# Antibody Fv against a *Pedobacter* helix-turn-helix regulator

## Starting design

The target was a helix-turn-helix transcriptional regulator from *Pedobacter*, a member of a broad class of DNA-binding proteins. The binder was an antibody Fv, with its heavy variable domain called HC here and its light variable domain LC. Every structure and every binding result on this page was calculated, not measured at the bench.

Target sequence: MKKEAGIVIKAIRLRLGYKQEYVAQKINISASLLGHIENGRVGLDIDKLYLLANLYHVLPRNILEIAIELYKNKTEDGLDRAISYITTK

Starting design: VH: EVQLVESGGGLVQPGGSLRLSCATSGFTFSDYTMSWVRQPPGKALEWLGFIRSKSNGETTEYSASVKGRFSISRDNSQSILYLQMNTLRAEDSATYYCAREYSYSNVIAYWGQGTSVTVSS VL: DIVMTQSPSSLAVSAGEKVTMSCKSSQSVYDSDDGTNYLAWYQQKPGQSPKLLIYWASTRASGVPDRFTGSGSGTDFTLTINGVQAEDLAVYYCKQYLSLYTFGGGTKLELK

The two are predicted to dock like this:
Amino acid sequence: MKKEAGIVIKAIRLRLGYKQEYVAQKINISASLLGHIENGRVGLDIDKLYLLANLYHVLPRNILEIAIELYKNKTEDGLDRAISYITTK
Amino acid sequence: EVQLVESGGGLVQPGGSLRLSCATSGFTFSDYTMSWVRQPPGKALEWLGFIRSKSNGETTEYSASVKGRFSISRDNSQSILYLQMNTLRAEDSATYYCAREYSYSNVIAYWGQGTSVTVSS
Amino acid sequence: DIVMTQSPSSLAVSAGEKVTMSCKSSQSVYDSDDGTNYLAWYQQKPGQSPKLLIYWASTRASGVPDRFTGSGSGTDFTLTINGVQAEDLAVYYCKQYLSLYTFGGGTKLELK
């Protein structure tokens, strides 16, 4: 699951146009640690999930739901549509 | 489901012009960057250019090989992508593909079936 | 322009063997601001359109079997097929998408 969670938070960050260093600073972690979380080397804990969701203006459960759907081998089209939906104002 | 269908290919003389179309369905066309990619028979894929989404200004970029000769446009109301090819040369003979990116990664992920262009006397 | 060089141009293997193929870029395709290698791999079976296998250098697209692995960073990238199957006969292309887009020349995979 940590690979899928990493893909989802990275996809949302890139969709919103945020740089890795900016996000890391806003949630008070190193850019290196954020990179490890996004590439799946380090797991995304619940506290960081909450902070990222707040920063990205999405619900924490949306991030989790999309990651679970990706883990169950949903297509990348489903990921693309879900991210577009939750990041549209 | 995402569908991309190219048309307008055919036989054309050197120096001639041809316009290709790509009819799209299954997604909100104006939200996506779209590309044209070609492949001469038996040869490698070659990216030709893209046109950005409506929200990113619909600006275009081209490969050096076709810049100044080819022009990409889009009709967002009809969900159609176009490739205008001018001053055609024999080396422009290829299968031409319409392609769509994932919006979050900018990687080309969807391809049409292609349309064949032959430039020959 | 970023030039992509693939090697070998072709190779033949027996089913079940491990295959590696190389993709090298003339400039780094890593963007440190984004934390991303803008490198993708595509599979093109005879008579078919290309299919996305790998993006961000190492992320498998959905539905791509686990035997396909992308690795590398910066300028040097590798596609590995661990246990080649008959349906893997194809030409494999790498593509950089950091600065415009450039495909490599392809690696043709054949079965003995």
């Amino acid at each position: 699951m940590k690979k899928e969670a990493g893909i989802v938070i990275k996809a949302i960050r890139l969709r919103l146009g945020y740089k890795q260093e900016y996000v890391a600073q806003k949630i008070n972690i190193s850019a290196s640690l954020l990179g490890h979380i996004e590439n799946g080397r380090v797991g995304l804990d619940i506290d960081k999930l909450y902070l990222l969701a707040n920063l990205y203006h999405v619900l924490p459960r949306n991030i989790l739901e999309i990651a679970i759907e990706l883990y169950k081998n949903k297509t990348e089209d489903g990921l693309d549509r879900a991210i577009s939906y939750i990041t549209t104002k | 489901e995402v569908q991309l269908v190219e048309s307008g290919g055919g036989l054309v003389q050197p120096g001639g012009s041809l316009r290709l179309s790509c009819a799209t369905s299954g997604f909100t066309f104006s939200d996506y960057t779209m590309s044209w990619v070609r492949q001469p028979p038996g040869k490698a894929l070659e990216w030709l250019g893209f046109i950005r989404s409506k929200s990113n200004g619909e600006t275009t970029e081209y490969s050096a090989s076709v810049k100044g000769r080819f022009s990409i446009s889009r009709d967002n109301s009809q969900s159609i992508l176009y490739l205008q090819m001018n001053t055609l040369r024999a080396e422009d003979s290829a299968t031409y593909y319409c392609a769509r990116e994932y919006s979050y990664s900018n990687v080309i992920a969807y391809w049409g079936q292609g349309t064949s262009v032959t430039v020959s006397s | 322009d970023i030039v992509m060089t693939q090697s070998p141009s072709s190779l033949a293997v027996s089913a079940g063997e491990k295959v590696t193929m190389s993709c090298k870029s003339s400039q780094s395709v890593y963007d440190s601001d984004d934390g991303t290698n803008y490198l993708a791999w595509y599979q093109q079976k005879p008579g078919q359109s290309p299919k996305l296998l790998i993006y961000w250098a190492s992320t498998r697209a959905s539905g791509v079997p686990d035997r396909f692995t992308g690795s590398g960073s910066g300028t040097d990238f590798t596609l590995t097929i661990n246990g080649v199957q008959a349906e893997d006969l194809a030409v494999y292309y790498c593509k950089q998408y950091l600065s415009l887009y450039t495909f490599g020349g392809g690696t043709k995979l054949e079965l003995k």

Residues are numbered sequentially along each chain as shown, not by an antibody scheme.

In the modelled complex, HC sat over the acidic end of the site. Y32, R100, Y102, S103 and Y104 gathered around target D80, and Y110 met target D77. LC covered the neighbouring helix and loop. W56 packed against target I7, K10, A11 and L14, D33 paired with target K19, and S62 and Y55 hydrogen-bonded to target E76. One awkward spot was LC R60, which lay close to target K3, a residue of the same charge.

Each design below was built on the best one so far, called the baseline.

## HC R100S/Y104E

Both replacements were in CDR-H3. R100 formed a salt bridge with target D80, while Y104 packed against target A11, L79 and D80. Computed binding went far down, and the baseline stayed as it was. The model gave no dependable placement for either new side chain. A likely reason is charge: E104 would put a negative group among target E76, D77 and D80. The two replacements were not separated.

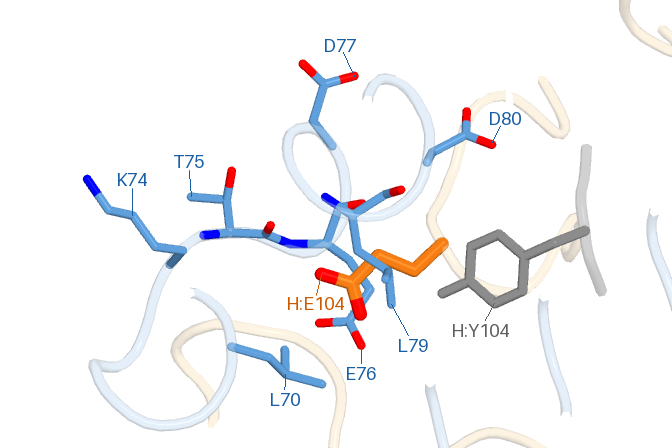
HC Y104E is laid onto the earlier design's pose, with the old side chain in gray, the new one in orange and target L70, K74, T75, E76, D77, L79 and D80 in blue. Each close-up shows one of several predicted models, with close polar atoms joined by dashes; the text counts only contacts that most of the models share.

## LC G35Y

G35 sat in CDR-L1, only grazing target K10 and Q20. With tyrosine there, computed binding dropped sharply and the baseline was kept. No trustworthy position emerged for Y35. Glycine has no side chain, so the probable problem was a large ring in a place that had held none.

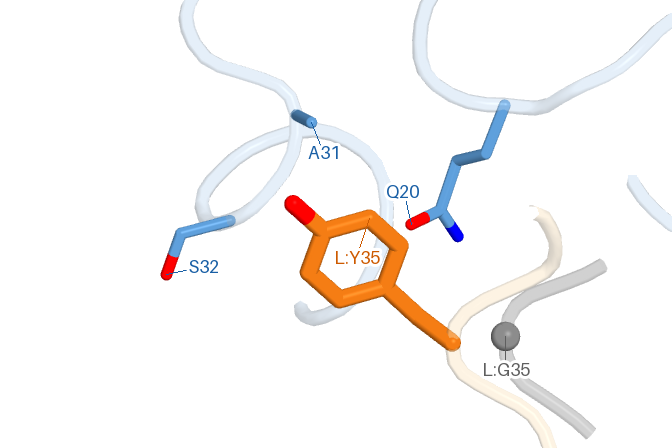
This close-up shows LC G35Y with target Q20, A31 and S32.

## HC Y102K/LC D33L

Y102, in CDR-H3, packed on target E76 and D80. D33, in CDR-L1, formed a salt bridge with target K19 and shared a backbone-to-backbone hydrogen bond with target Q20. The pair sent computed binding far down, leaving the baseline in place. Neither new residue could be placed reliably. Leucine cannot form a salt bridge with K19, which may have contributed, but the share of each replacement is unknown.

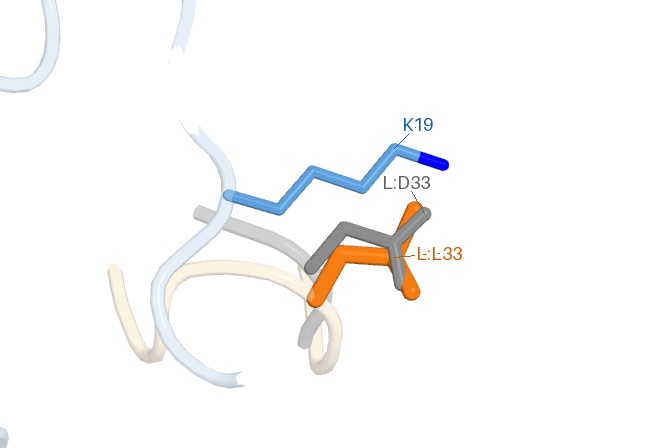
LC D33L is laid onto the earlier design's pose beside target K19.

## HC Y104L

This design changed Y104 alone, the CDR-H3 residue packed on target A11, L79 and D80. Computed binding went down, though less steeply than in the designs above, and the baseline did not change. L104 still touched A11 and D80 and reached target I83, but it lost L79. Around it, HC R100 gave up its salt bridge with D80, while HC D31 gained one with target R81. Leucine is greasy but has no aromatic ring, and it probably filled this spot less well.

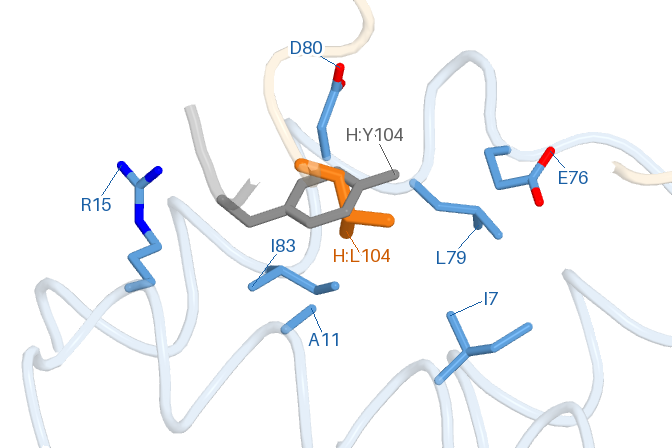
This close-up shows HC Y104L with target I7, A11, R15, E76, L79, D80 and I83.

## HC Y110W/LC R60I

Y110, in CDR-H3, packed on target D77 and hydrogen-bonded to it. R60, in CDR-L2, was the arginine near target K3. Computed binding went up, and this design became the new baseline. W110 kept the packing on D77 without the hydrogen bond, and I60 only brushed K3 and E76. Relief of the like-charge contact at K3 is a plausible cause, but the two replacements were never tested apart.

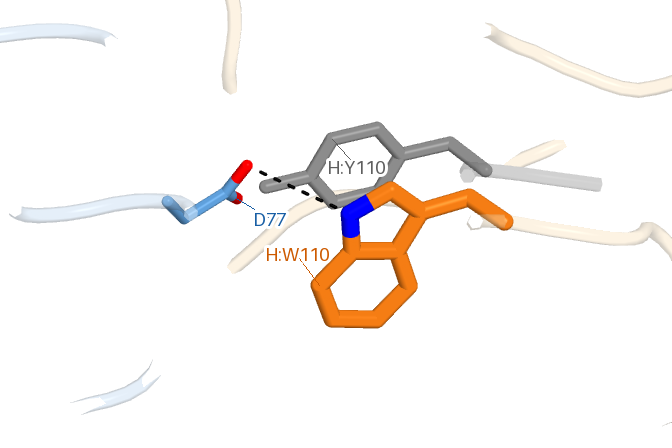
This close-up shows HC Y110W with target D77.

## LC T59Y/S62N

Both positions were in CDR-L2. T59 packed on target I7. S62 packed on target K74 and T75 and made two hydrogen bonds to target E76, one from its backbone and one from its side chain. With both replaced, computed binding fell and the baseline held. Y59 in fact gained contacts, packing on I7, K10 and N39 and hydrogen-bonding to the backbone of target E38 and N39. N62 packed on K74, T75 and E76 and bonded to the backbone of K74, but lost both hydrogen bonds to E76. That loss may have mattered, although the larger contact surface gives no clear explanation.

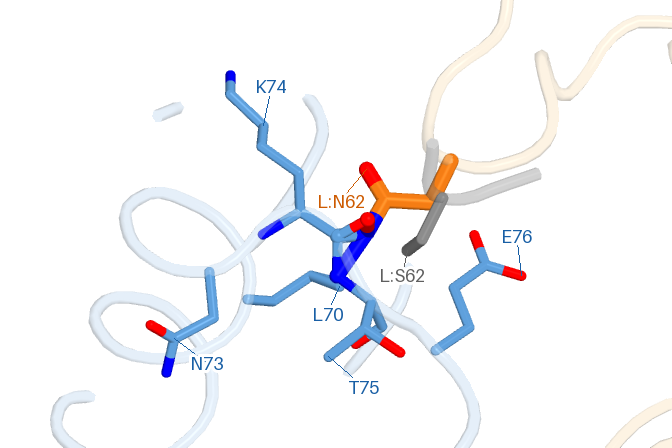
This close-up shows LC S62N with target L70, N73, K74, T75 and E76.

## HC R100L/LC T36E

In the current baseline, R100 formed its salt bridge with target D77 rather than D80. T36, in CDR-L1, packed on target K10 and hydrogen-bonded to it. Computed binding went far down, so the baseline was retained. Neither L100 nor E36 had a pose worth reading. Leucine gave up the charge facing D77, but E36 should in principle suit the positive K10, so simple charge matching does not account for the drop.

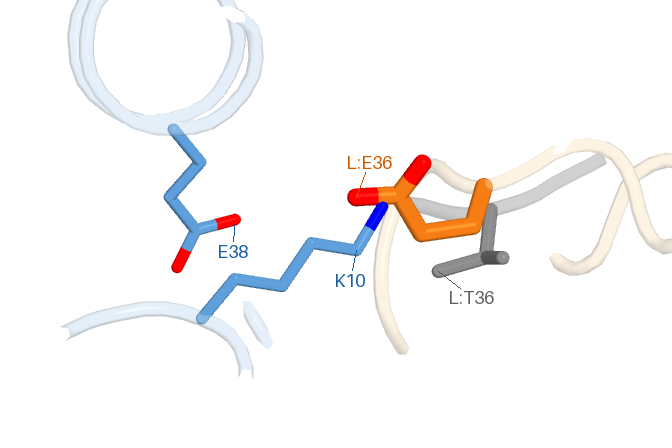
LC T36E is laid onto the earlier design's pose near target K10 and E38.

## HC R100A/LC Y55H

Here R100 again started from its salt bridge with target D77. Y55, a framework residue beside CDR-L2, hydrogen-bonded to target E76. Computed binding was essentially level, and the baseline was not replaced. A100 made no lasting contact with the target, while H55 kept the hydrogen bond to E76. HC Y102 picked up a hydrogen bond to D77, and HC Y104 one to E76. These new bonds may have offset the lost salt bridge.

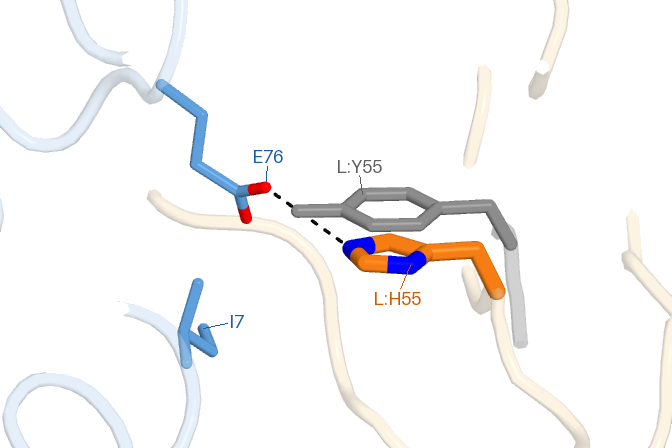
This close-up shows LC Y55H with target I7 and E76.

## HC Y104N/LC Y55N

Y104 packed on target A11, E76, L79 and D80, and its backbone hydrogen-bonded to D80. Y55 held its hydrogen bond to target E76. Computed binding fell steeply, and the baseline remained. Neither asparagine settled into a reliable position. Both replacements swapped an aromatic ring for a small polar group, a likely handicap at Y104, which lay against A11 and L79.

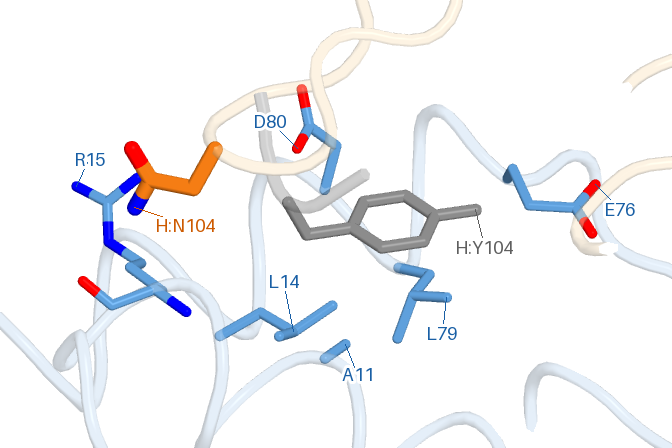
HC Y104N is laid onto the earlier design's pose, with target A11, L14, R15, E76, L79 and D80.

## LC A61H

A61, in CDR-L2, barely reached target E76. Replaced by histidine, it brought computed binding up, and the design became the new baseline. H61 packed on E76, joined there by LC Y55 and S62, and HC Y104 exchanged its packing on E76 for a hydrogen bond. Histidine is larger than alanine, polar and sometimes positively charged, all of which could suit an acidic neighbour.

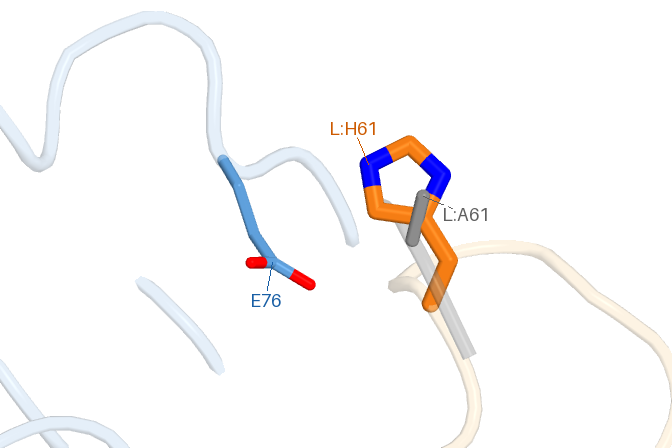
This close-up shows LC A61H with target E76.

## HC Y104L/LC D34L

Y104 now packed on target A11, L79 and D80 and hydrogen-bonded to E76, with its backbone bonded to D80. D34, in CDR-L1, packed on target L14 and made a backbone hydrogen bond to target R13. Computed binding went far down, and the baseline stood. The model placed neither leucine with confidence. Y104L had already lowered predicted binding by itself in an earlier baseline. Losing the negative charge of D34 near R13 may have added to the damage, but D34L was not tested alone.

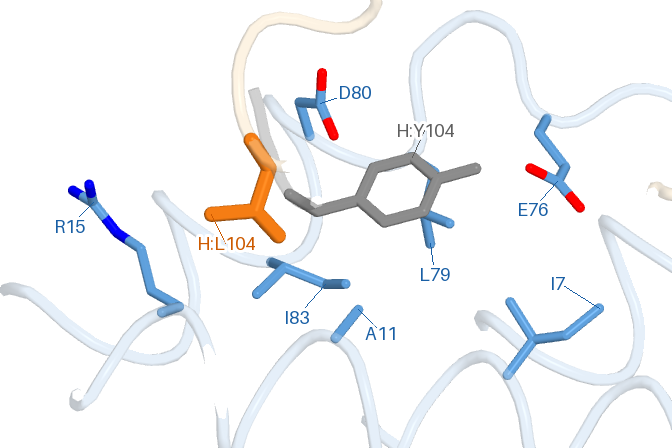
This close-up shows HC Y104L with target I7, A11, R15, E76, L79, D80 and I83.

## HC Y102F

Y102 packed on target E76. Phenylalanine differs from it only by the missing hydroxyl. Computed binding nevertheless went far down, and the baseline was unchanged. F102 still packed on E76, HC R100 regained a salt bridge with D80, and LC H61 gained a hydrogen bond to E76, while LC S62 lost one. These contacts do not explain so large a fall.

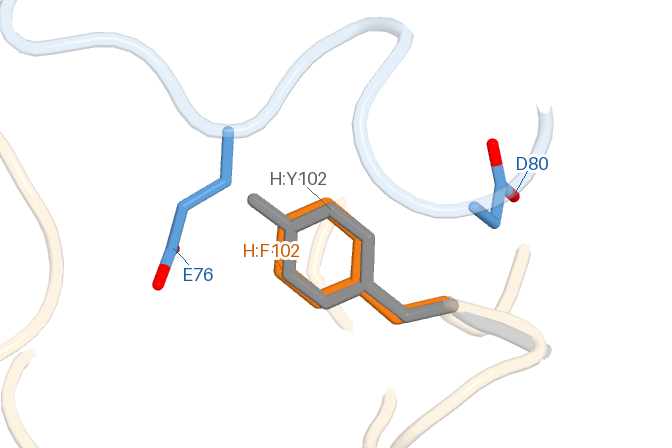
This close-up shows HC Y102F with target E76 and D80.

## HC Y102I/LC S58K

Y102 packed on target E76 as before, and S58, in CDR-L2, only skimmed target N39. Computed binding dropped a long way, and the baseline was kept. Neither I102 nor K58 held a steady contact with the target, and HC Y104 lost its backbone hydrogen bond to D80. Isoleucine has neither ring nor hydroxyl, which probably left E76 poorly covered, though K58 could have contributed.

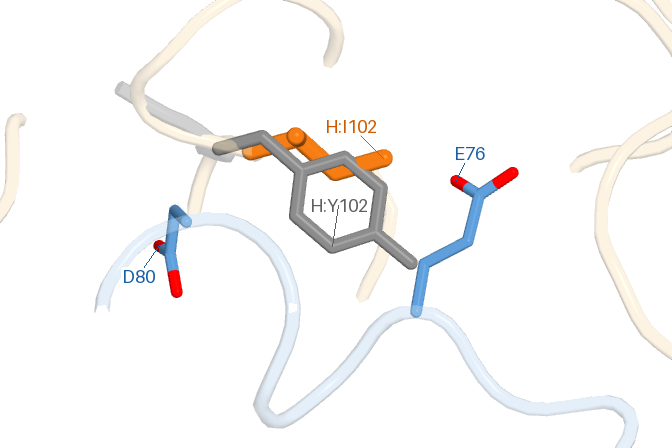
This close-up shows HC Y102I with target E76 and D80.

## HC S103R/LC T36W

S103, in CDR-H3, made two hydrogen bonds to target D80, one from its backbone and one from its side chain. T36 packed on target K10 and hydrogen-bonded to it. Computed binding went far down, and the baseline survived. No firm pose was found for either residue. Arginine's charge should attract D80, so size is the likelier trouble, since both new side chains were much bulkier than the old ones.

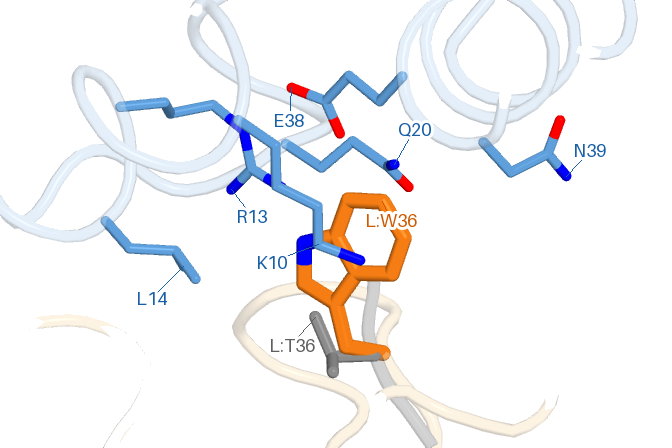
LC T36W is laid onto the earlier design's pose, with target K10, R13, L14, Q20, E38 and N39.

## LC H61N

H61 packed on target E76. Changing it to asparagine took computed binding far down, and the baseline stayed. N61 still packed on E76. HC Y32 gained a hydrogen bond to D80, R100 a salt bridge with it and Y102 packing on it, while HC Y104 lost its backbone bond to D80 and LC S62 its side-chain bond to E76. The contact changes pull in both directions and leave the size of the drop unexplained.

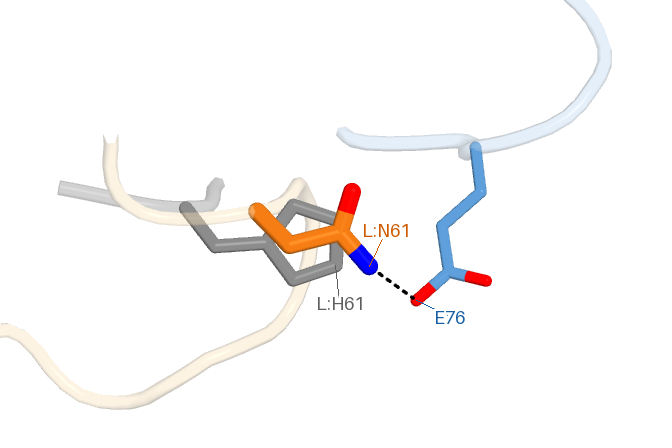
This close-up shows LC H61N with target E76.

## HC S103T/LC H61Q

S103 held its two hydrogen bonds to target D80, and H61 packed on target E76. Computed binding went far down, with no change of baseline. T103 preserved both hydrogen bonds and also packed on D80, whereas Q61 hardly met K3 and E76. The weaker contact at 61 is the more visible loss, but the pair was not split.

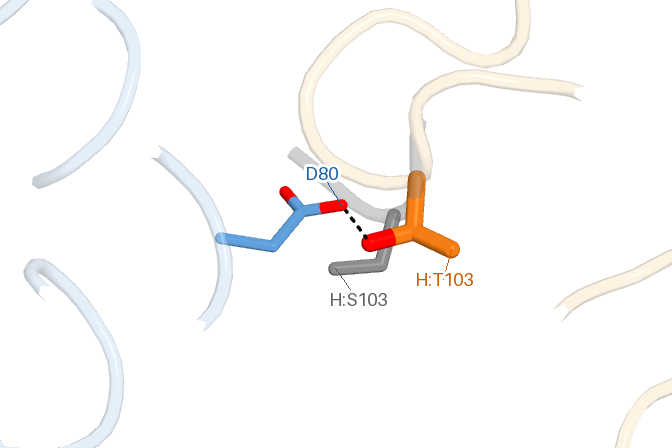
This close-up shows HC S103T with target D80.

## HC S55E/Y104F

S55, in CDR-H2, had no steady contact with the target. Y104 packed on target A11, L79 and D80, hydrogen-bonded to E76, and bonded to D80 through its backbone. Computed binding went up, making this the new baseline. F104 kept the packing and the backbone bond and added packing on E76, at the cost of the side-chain hydrogen bond. E55 came just within reach of target R15, whose charge is opposite. Retaining an aromatic ring at 104 probably helped preserve the contact, but the gain cannot be assigned to either replacement.

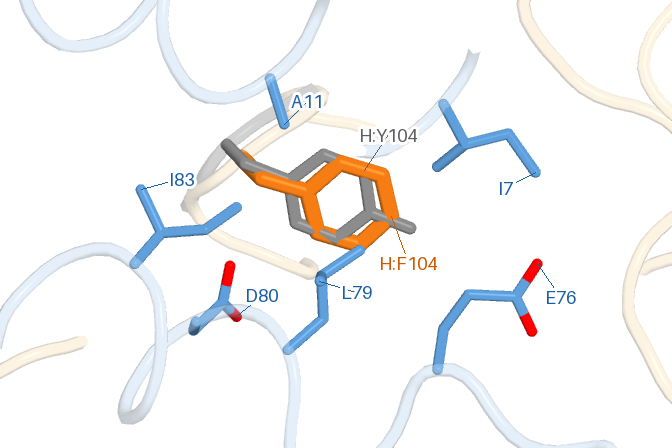
This close-up shows HC Y104F with target I7, A11, E76, L79, D80 and I83.

## Best design

The last baseline was the best design overall. It carried HC S55E/Y104F/Y110W and LC R60I/A61H, and its computed binding was far above that of the starting design.

Final design: VH: EVQLVESGGGLVQPGGSLRLSCATSGFTFSDYTMSWVRQPPGKALEWLGFIRSKENGETTEYSASVKGRFSISRDNSQSILYLQMNTLRAEDSATYYCAREYSFSNVIAWWGQGTSVTVSS VL: DIVMTQSPSSLAVSAGEKVTMSCKSSQSVYDSDDGTNYLAWYQQKPGQSPKLLIYWASTIHSGVPDRFTGSGSGTDFTLTINGVQAEDLAVYYCKQYLSLYTFGGGTKLELK

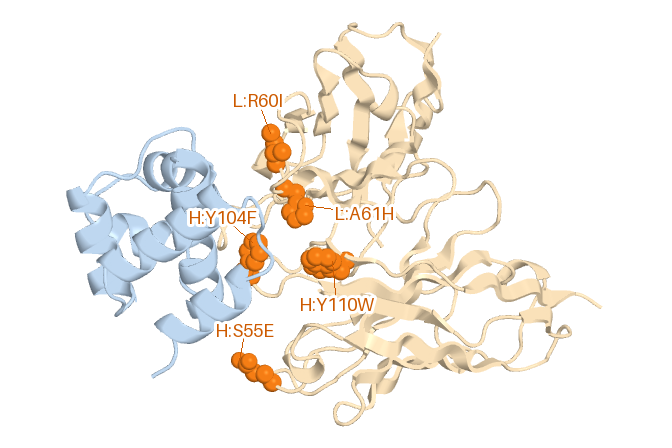
The whole final complex is shown with the target in pale blue, the binder in pale orange and the side chains that differ from the start as orange spheres.

## What this target wants from a binder

The predictions favored a binder that treats the site as two surfaces. One is acidic, formed by target E76, D77 and D80. The other is a helix with greasy and basic residues, including I7, K10, A11 and L14, with K19 close by.

HC 104 was the clearest anchor. It called for a large aromatic residue against A11, L79 and D80. Phenylalanine was in an improved design, leucine alone was worse, and the designs with glutamate or asparagine did badly. At HC 102, tyrosine was best left alone, since even phenylalanine was costly for reasons the contacts do not show. HC S103 suited its place by D80, and neither design that changed it held up. At HC 110, tryptophan packed on D77 in an improved design. The salt bridge from HC R100 looked dispensable, at least when alanine came with LC Y55H.

On LC, histidine was favored at 61, where it beat both alanine and asparagine in single replacements. Glycine was favored at 35, where tyrosine was costly. Position 60 is a poor place for a positive charge, given K3, although the gain with isoleucine was shared with HC Y110W. D33, D34 and T36 appear worth keeping near K19, R13 and K10, but they were changed only in pairs. The same doubt applies to T59 and S62. W56, which covered I7, K10 and L14 in the final model, was never varied.

What to avoid, then, is negative charge at HC 104, loss of the rings at HC 102 and 104, and bulk at LC 35. Added contacts are not a sufficient guide either, because LC T59Y/S62N gained several and was still predicted to bind less well.